# Design review: an antibody Fv against DinB

The target is damage-inducible protein DinB from Flavobacteriaceae, possibly a single domain of it. The binder is an antibody Fv with a heavy chain (HC) and a light chain (LC), and the starting design has no well-defined placement on the target. All structures and binding effects here are computed estimates, untested by experiment.

Target sequence: MVEYRRATVELKNITSNLNEDEFSKIRDLKTIDPDCKSILTVVNHCIQCGYTYANYIDALTKDSTWLEYDKTNTNPLLAIEELDKMLDYTESILEKISHFTDKELQQFQIKVRWQVTYDVEQLLEHAIVHVLRHRLQIENFLKD

Starting design: VH: QITLKESGPTLVKPTQTLTLTCTFSGFSLSTYGVRLSWIRQPPGKALEWLASIYSEDEKYYNPSLKSRLTVTKDTSKNQVVLTMTNMDPVDTATYYCARVWFGAFLYWGQGTLVTVSS VL: DIQMTQSPSSLSTSVGDRVTITCRASQDIYDRLAWYQQKPGKAPKLLIYDATNLESGVASRFSGSGSGTDFTFTISSLQPEDVATYFCQQHILYTYTFGQGTKLEIK

Numbering runs sequentially along each chain and follows no antibody scheme. Each round mutates the template, meaning the best design so far.

## The LC loops and CDR-H3

Round 1 makes LC R32N in CDR-L1, replacing a long, positive side chain with a short amide. With the Fv unplaced, the arginine has no assignable partner. Predicted affinity goes down. The variant is also unplaced, so contacts cannot explain the loss.

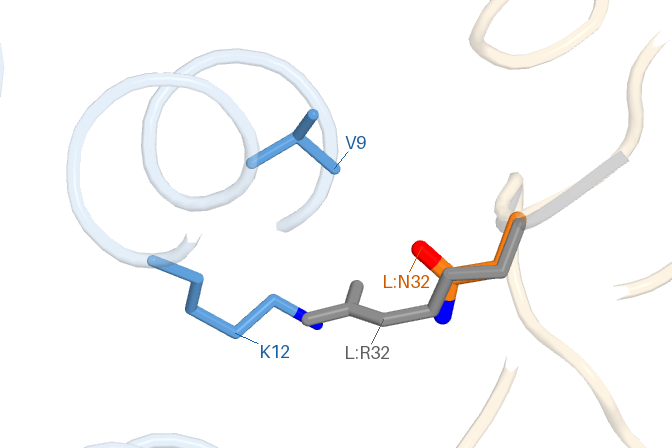
LC R32N near target V9 and K12, with the old binder overlaid on the new pose, the old side chain gray, the new one orange and target residues blue. Only one of the repeated predictions is pictured each time, with dashes for its possible hydrogen bonds; the discussion ignores those that don't recur across predictions.

Round 2 pairs LC Y49V in the framework with LC Y94I in CDR-L3. Modeling suggests poorer binding. Both mutations trade a ring and hydroxyl for a branched aliphatic group, and their effects cannot be separated.

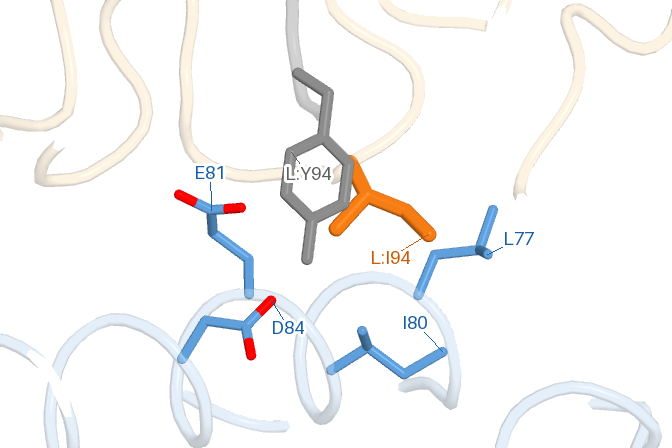
LC Y94I with target L77, I80, E81 and D84.

Round 3 adds a hydroxyl to CDR-H3 with HC F102Y and removes a negative charge from CDR-L2 with LC D50I. The pair is predicted to weaken the interaction. No dependable pose emerges to show why.

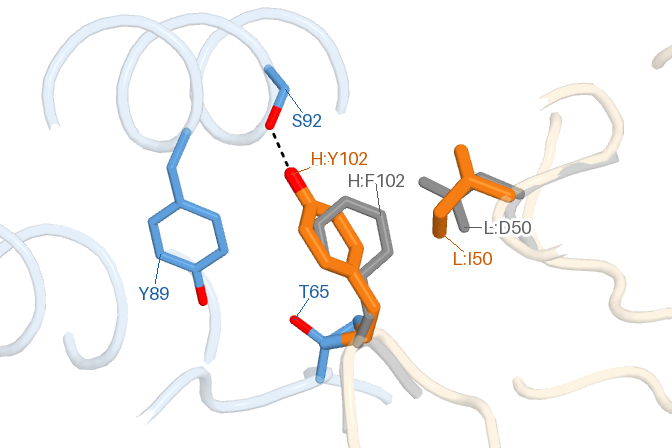
HC F102Y and LC D50I with target T65, Y89 and S92, the old binder overlaid on the new pose.

Round 4 shrinks a CDR-H3 side chain with HC W101T and enlarges one in CDR-L1 with LC L33F. The modeled hold on the target is looser than the template's. Lost aromatic surface or crowding within the LC could be responsible.

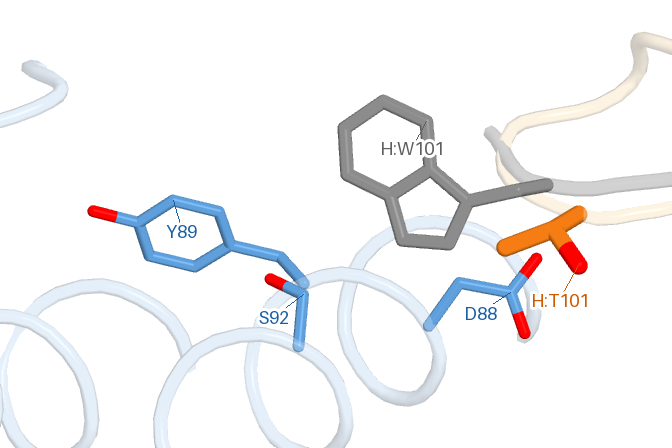
HC W101T with target D88, Y89 and S92.

Round 5 puts an acid into the framework with LC Y49D alone. This likely disfavors complex formation, by prediction. Together with round 2, it suggests that the tyrosine is useful, though its role is unresolved.

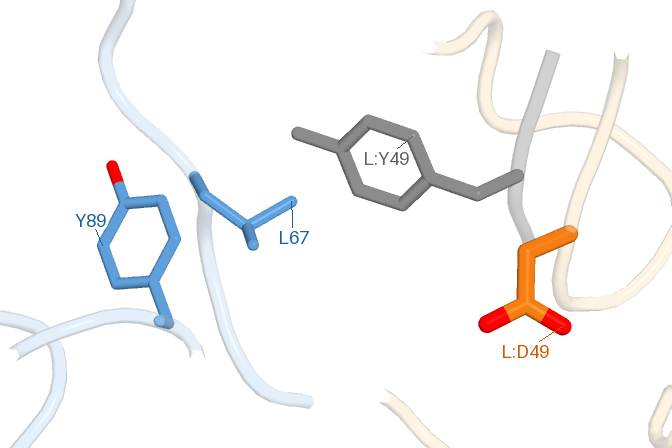
LC Y49D with target L67 and Y89.

## CDR-H1 and the other binding loops

Round 6 makes HC Y32I in CDR-H1. Computed affinity falls. The loop may prefer a flat ring with a hydroxyl to a branched hydrocarbon, but neither design sits definitely enough to tell.

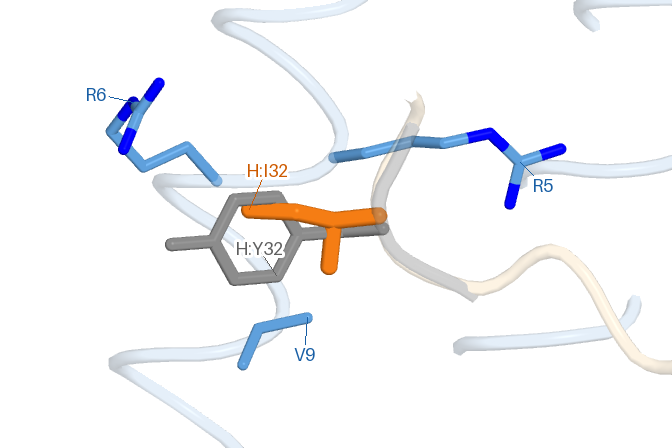
HC Y32I with target R5, R6 and V9.

Round 7 combines HC F102Y with LC Y94N, which replaces a CDR-L3 ring with a small amide. The calculation points to poorer binding. Neither mutation is tested alone, so the cost could lie with either.

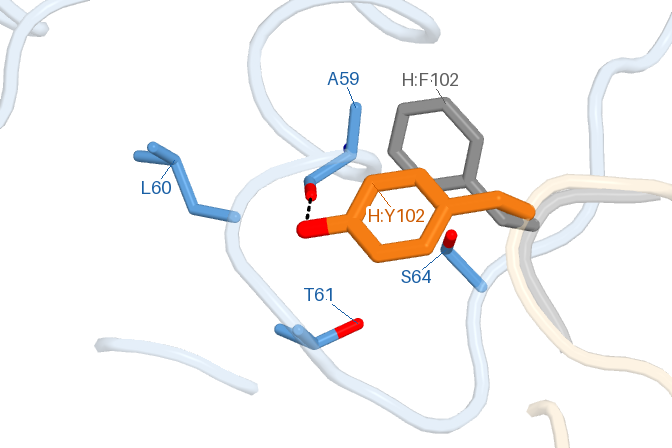
HC F102Y with target A59, L60, T61 and S64, the old binder overlaid on the new pose.

Round 8 adds a ring to CDR-H1 with HC G33W and swaps one for an acid with HC F102D. The expected result is a weaker interaction. The Fv remains unplaced, and the pairing leaves the tryptophan's own effect unknown.

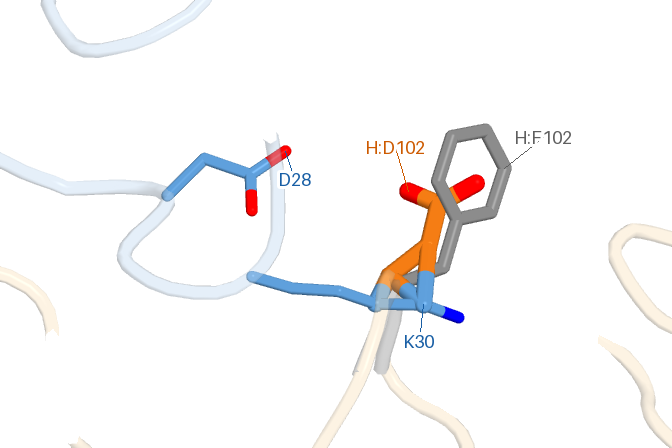
HC F102D with target D28 and K30, the old binder overlaid on the new pose.

Round 9 introduces rings into CDR-L2 and CDR-L3 through LC D50W and LC I92H. These leave the predicted grip looser. Bulk, charge and polarity change together, with no reliable contacts to distinguish them.

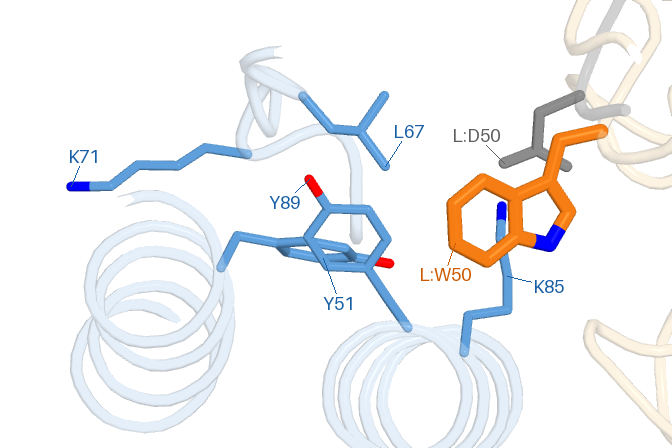
LC D50W with target Y51, L67, K71, K85 and Y89.

Round 10 replaces adjacent CDR-H3 aromatics with HC W101R and HC F102L. Complex formation is computed to be less favorable. Loss of broad packing surfaces is a plausible cause, although the placement is still uncertain. None of the mutations so far is carried forward.

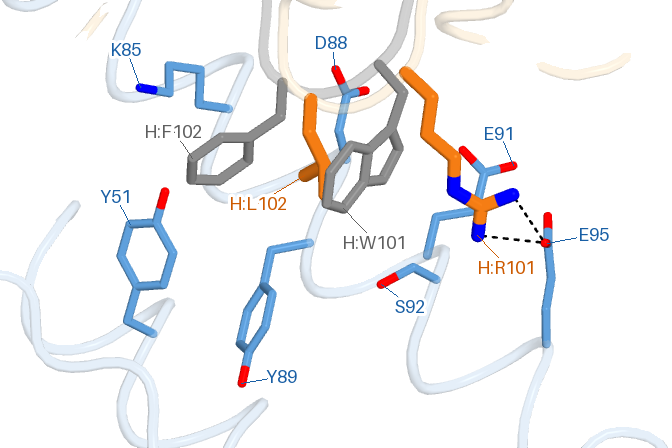
HC W101R and HC F102L with target residues including K85, D88, Y89 and E91.

Round 11 makes HC G33Y, at a CDR-H1 glycine with no assignable contacts. Predicted affinity rises sharply, and the variant becomes the template. The Fv now has a defined pose, in which HC Y33 rests against target R5 and makes backbone hydrogen bonds with target R5 and E91. The tyrosine may anchor the loop across two helical segments, and replacing glycine may also restrain its backbone.

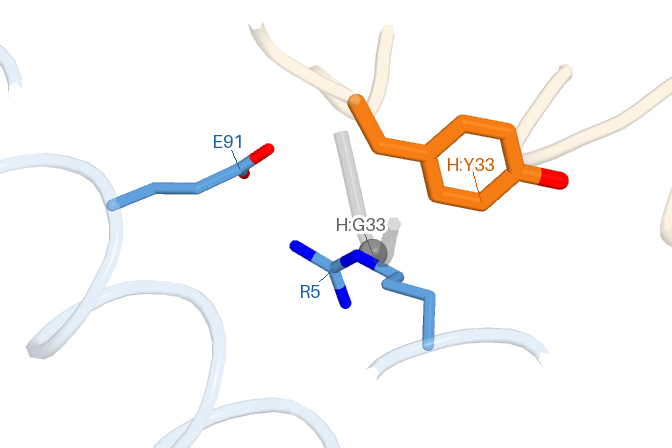
HC G33Y with target R5 and E91, the old binder overlaid on the new pose.

Round 12 combines the reversion HC Y33G with HC W101Q. In the template, the tyrosine engages target R5 and E91, while the tryptophan lies against target D88. Modeling suggests far poorer binding, and the template stays. The defined pose disappears, which fits an anchoring role for HC Y33, though the glutamine may contribute.

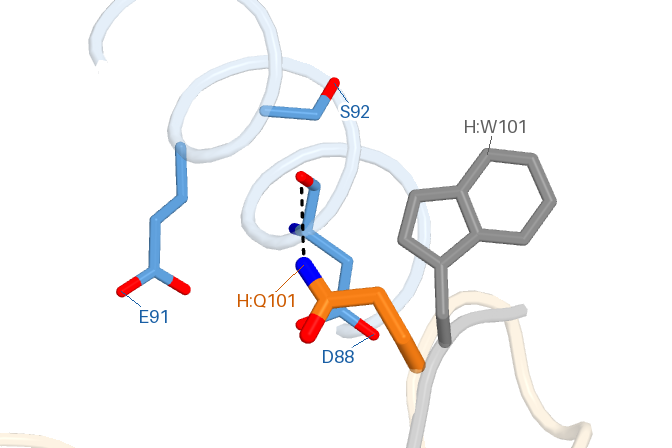
HC W101Q with target D88, E91 and S92.

## The LC at target E81, E82 and K85

Round 13 makes LC R32Q and LC H91N. The arginine forms salt bridges with target E81 and E82, close to the like charge of target K85, while the CDR-L3 histidine only grazes target E81 and K85. The pair is predicted to weaken the interaction greatly and is not kept. The Fv again loses its placement. Neutral glutamine cannot replace the salt bridges, a likely cause that agrees with round 1, but the histidine's share is unknown.

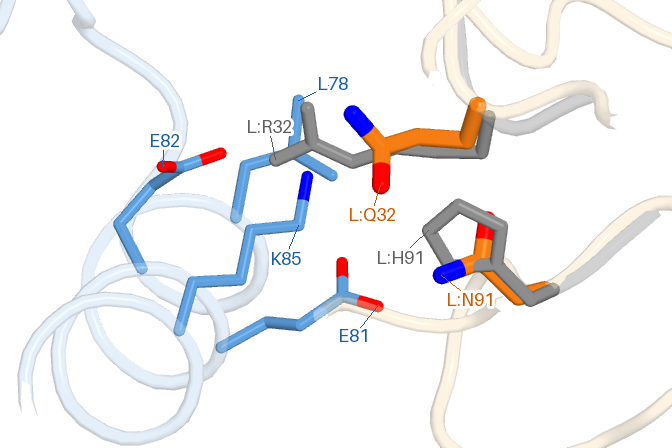
LC R32Q and LC H91N with target L78, E81, E82 and K85, the variant overlaid on the earlier pose.

## Along the target helix from L77 to E95

Round 14 makes HC L29W in CDR-H1 and HC R99Y in CDR-H3. The leucine has no consistent target contact, and the arginine forms a salt bridge with target E95. The modeled hold is tighter, and both mutations enter the template.

HC W29 lies against target M1 and E91, whereas HC Y99 just brushes target E91. Nearby, HC S28 gains a hydrogen bond to target E95, HC S30 meets target V2, and HC Y33 reaches target R6. HC Y32 gives up its packing against target E91, L94 and E95. The rearranged CDR-H1 contacts may outweigh the lost salt bridge, but neither mutation can be credited alone.

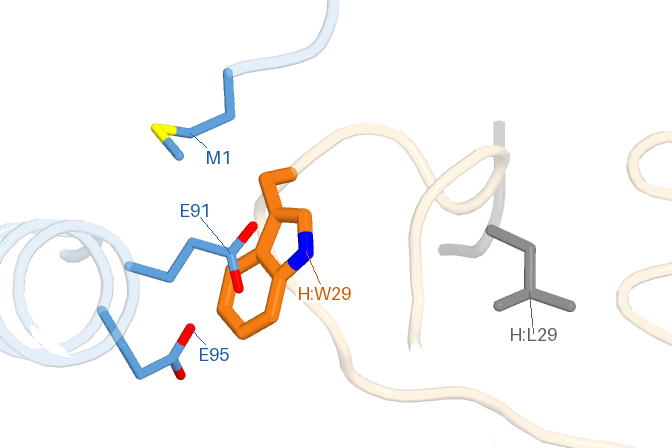
HC L29W with target M1, E91 and E95, the old binder overlaid on the new pose.

Round 15 pairs the reversion HC Y99R with LC L93P in CDR-L3. The tyrosine has only its glancing contact with target E91, while the leucine sits against target L77 and makes a backbone hydrogen bond with target E81. The pair is expected to favor complex formation, and both are carried forward.

The pose shifts. LC P93 rests against target E81, and HC R99 skims target E91 without recovering its salt bridge. HC W29 and HC Y32 gain backbone hydrogen bonds with target R5, and HC Y32 returns to target E91. The contacts of HC S28 with target E95, HC W29 with target E91 and HC S30 with target V2 are lost. Proline may stiffen CDR-L3 in a shape that suits this seating, though its effect is not separated from the arginine's.

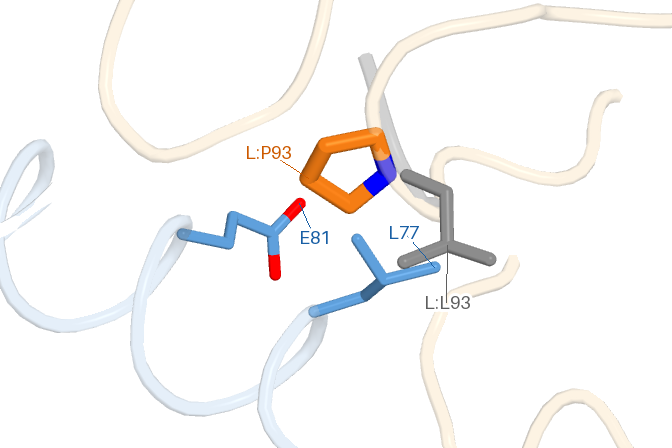
LC L93P with target L77 and E81.

Round 16 makes HC W101Q and HC F102L. The tryptophan covers target D88 and E91, and the phenylalanine lies across target K85, D88 and Y89, with a backbone hydrogen bond to D88. Predicted affinity drops, so the template is unchanged. HC Q101 still touches target D88 and HC L102 keeps the backbone bond, but the pair's other packing is gone. The smaller side chains probably cover too little of the helix, and a new contact between LC P93 and target L77 does not appear to compensate.

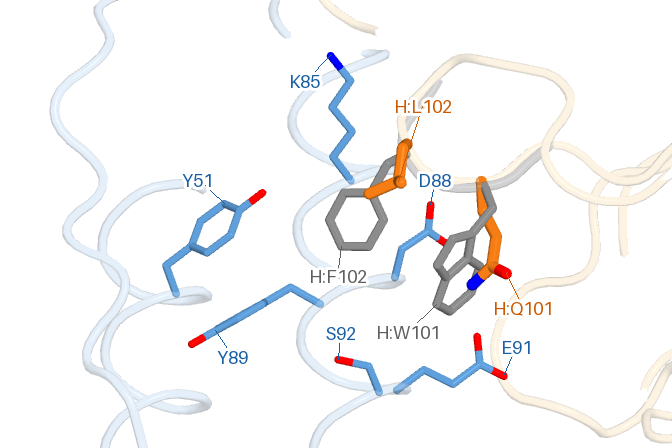
HC W101Q and HC F102L with target residues including K85, D88, Y89 and E91.

## The whole interface

The best design comes from round 15 and is predicted to bind far better than the start, with a confidently modeled interface. It carries HC L29W, HC G33Y and LC L93P.

Final design: VH: QITLKESGPTLVKPTQTLTLTCTFSGFSWSTYYVRLSWIRQPPGKALEWLASIYSEDEKYYNPSLKSRLTVTKDTSKNQVVLTMTNMDPVDTATYYCARVWFGAFLYWGQGTLVTVSS VL: DIQMTQSPSSLSTSVGDRVTITCRASQDIYDRLAWYQQKPGKAPKLLIYDATNLESGVASRFSGSGSGTDFTFTISSLQPEDVATYFCQQHIPYTYTFGQGTKLEIK

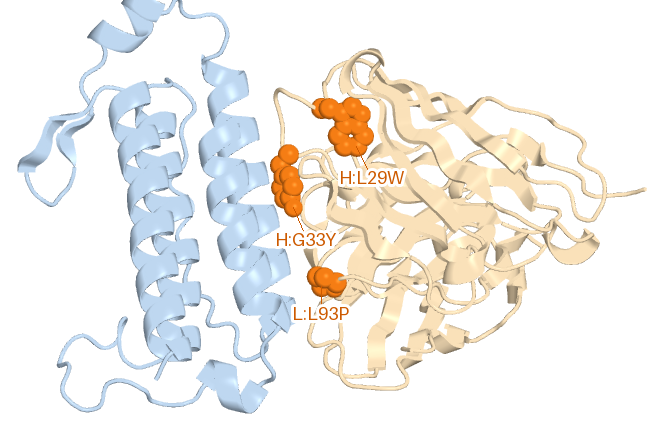
The final complex, with the target pale blue, the binder pale orange and the side chains that differ from the start as orange spheres.

The predictions favor HC aromatics laid across the target's helices. The clearest case is tyrosine at HC 33, which in the final pose packs against target R5, V9 and L87 and hydrogen bonds to target K12. HC Y32 covers target E91 and E95, while HC W101 and HC F102 cover the surface around target D88. Tryptophan at HC 29 and proline at LC 93 are supported only as parts of paired mutations.

Complementary charges surround these rings. LC R32 pairs with target E81 and E82, LC D50 with target K85, and LC D31 with target K71. HC R35 pairs with target D84 and D88, HC E56 with target R5 and R6, and HC E58 with target K12. Of these, only LC 32 and LC 50 are varied, so the case for the others rests on the modeled structure. LC Y30, I92 and Y94 add hydrophobic packing against target L78, L77 and I80, respectively.

The predictions disfavor glycine at HC 33, isoleucine at HC 32, a neutral amide at LC 32 and aspartate at LC 49. Every variant that replaces HC W101, HC F102, LC D50 or LC Y94 also ranks lower, always with a second mutation present, so keeping those side chains is the better-supported choice.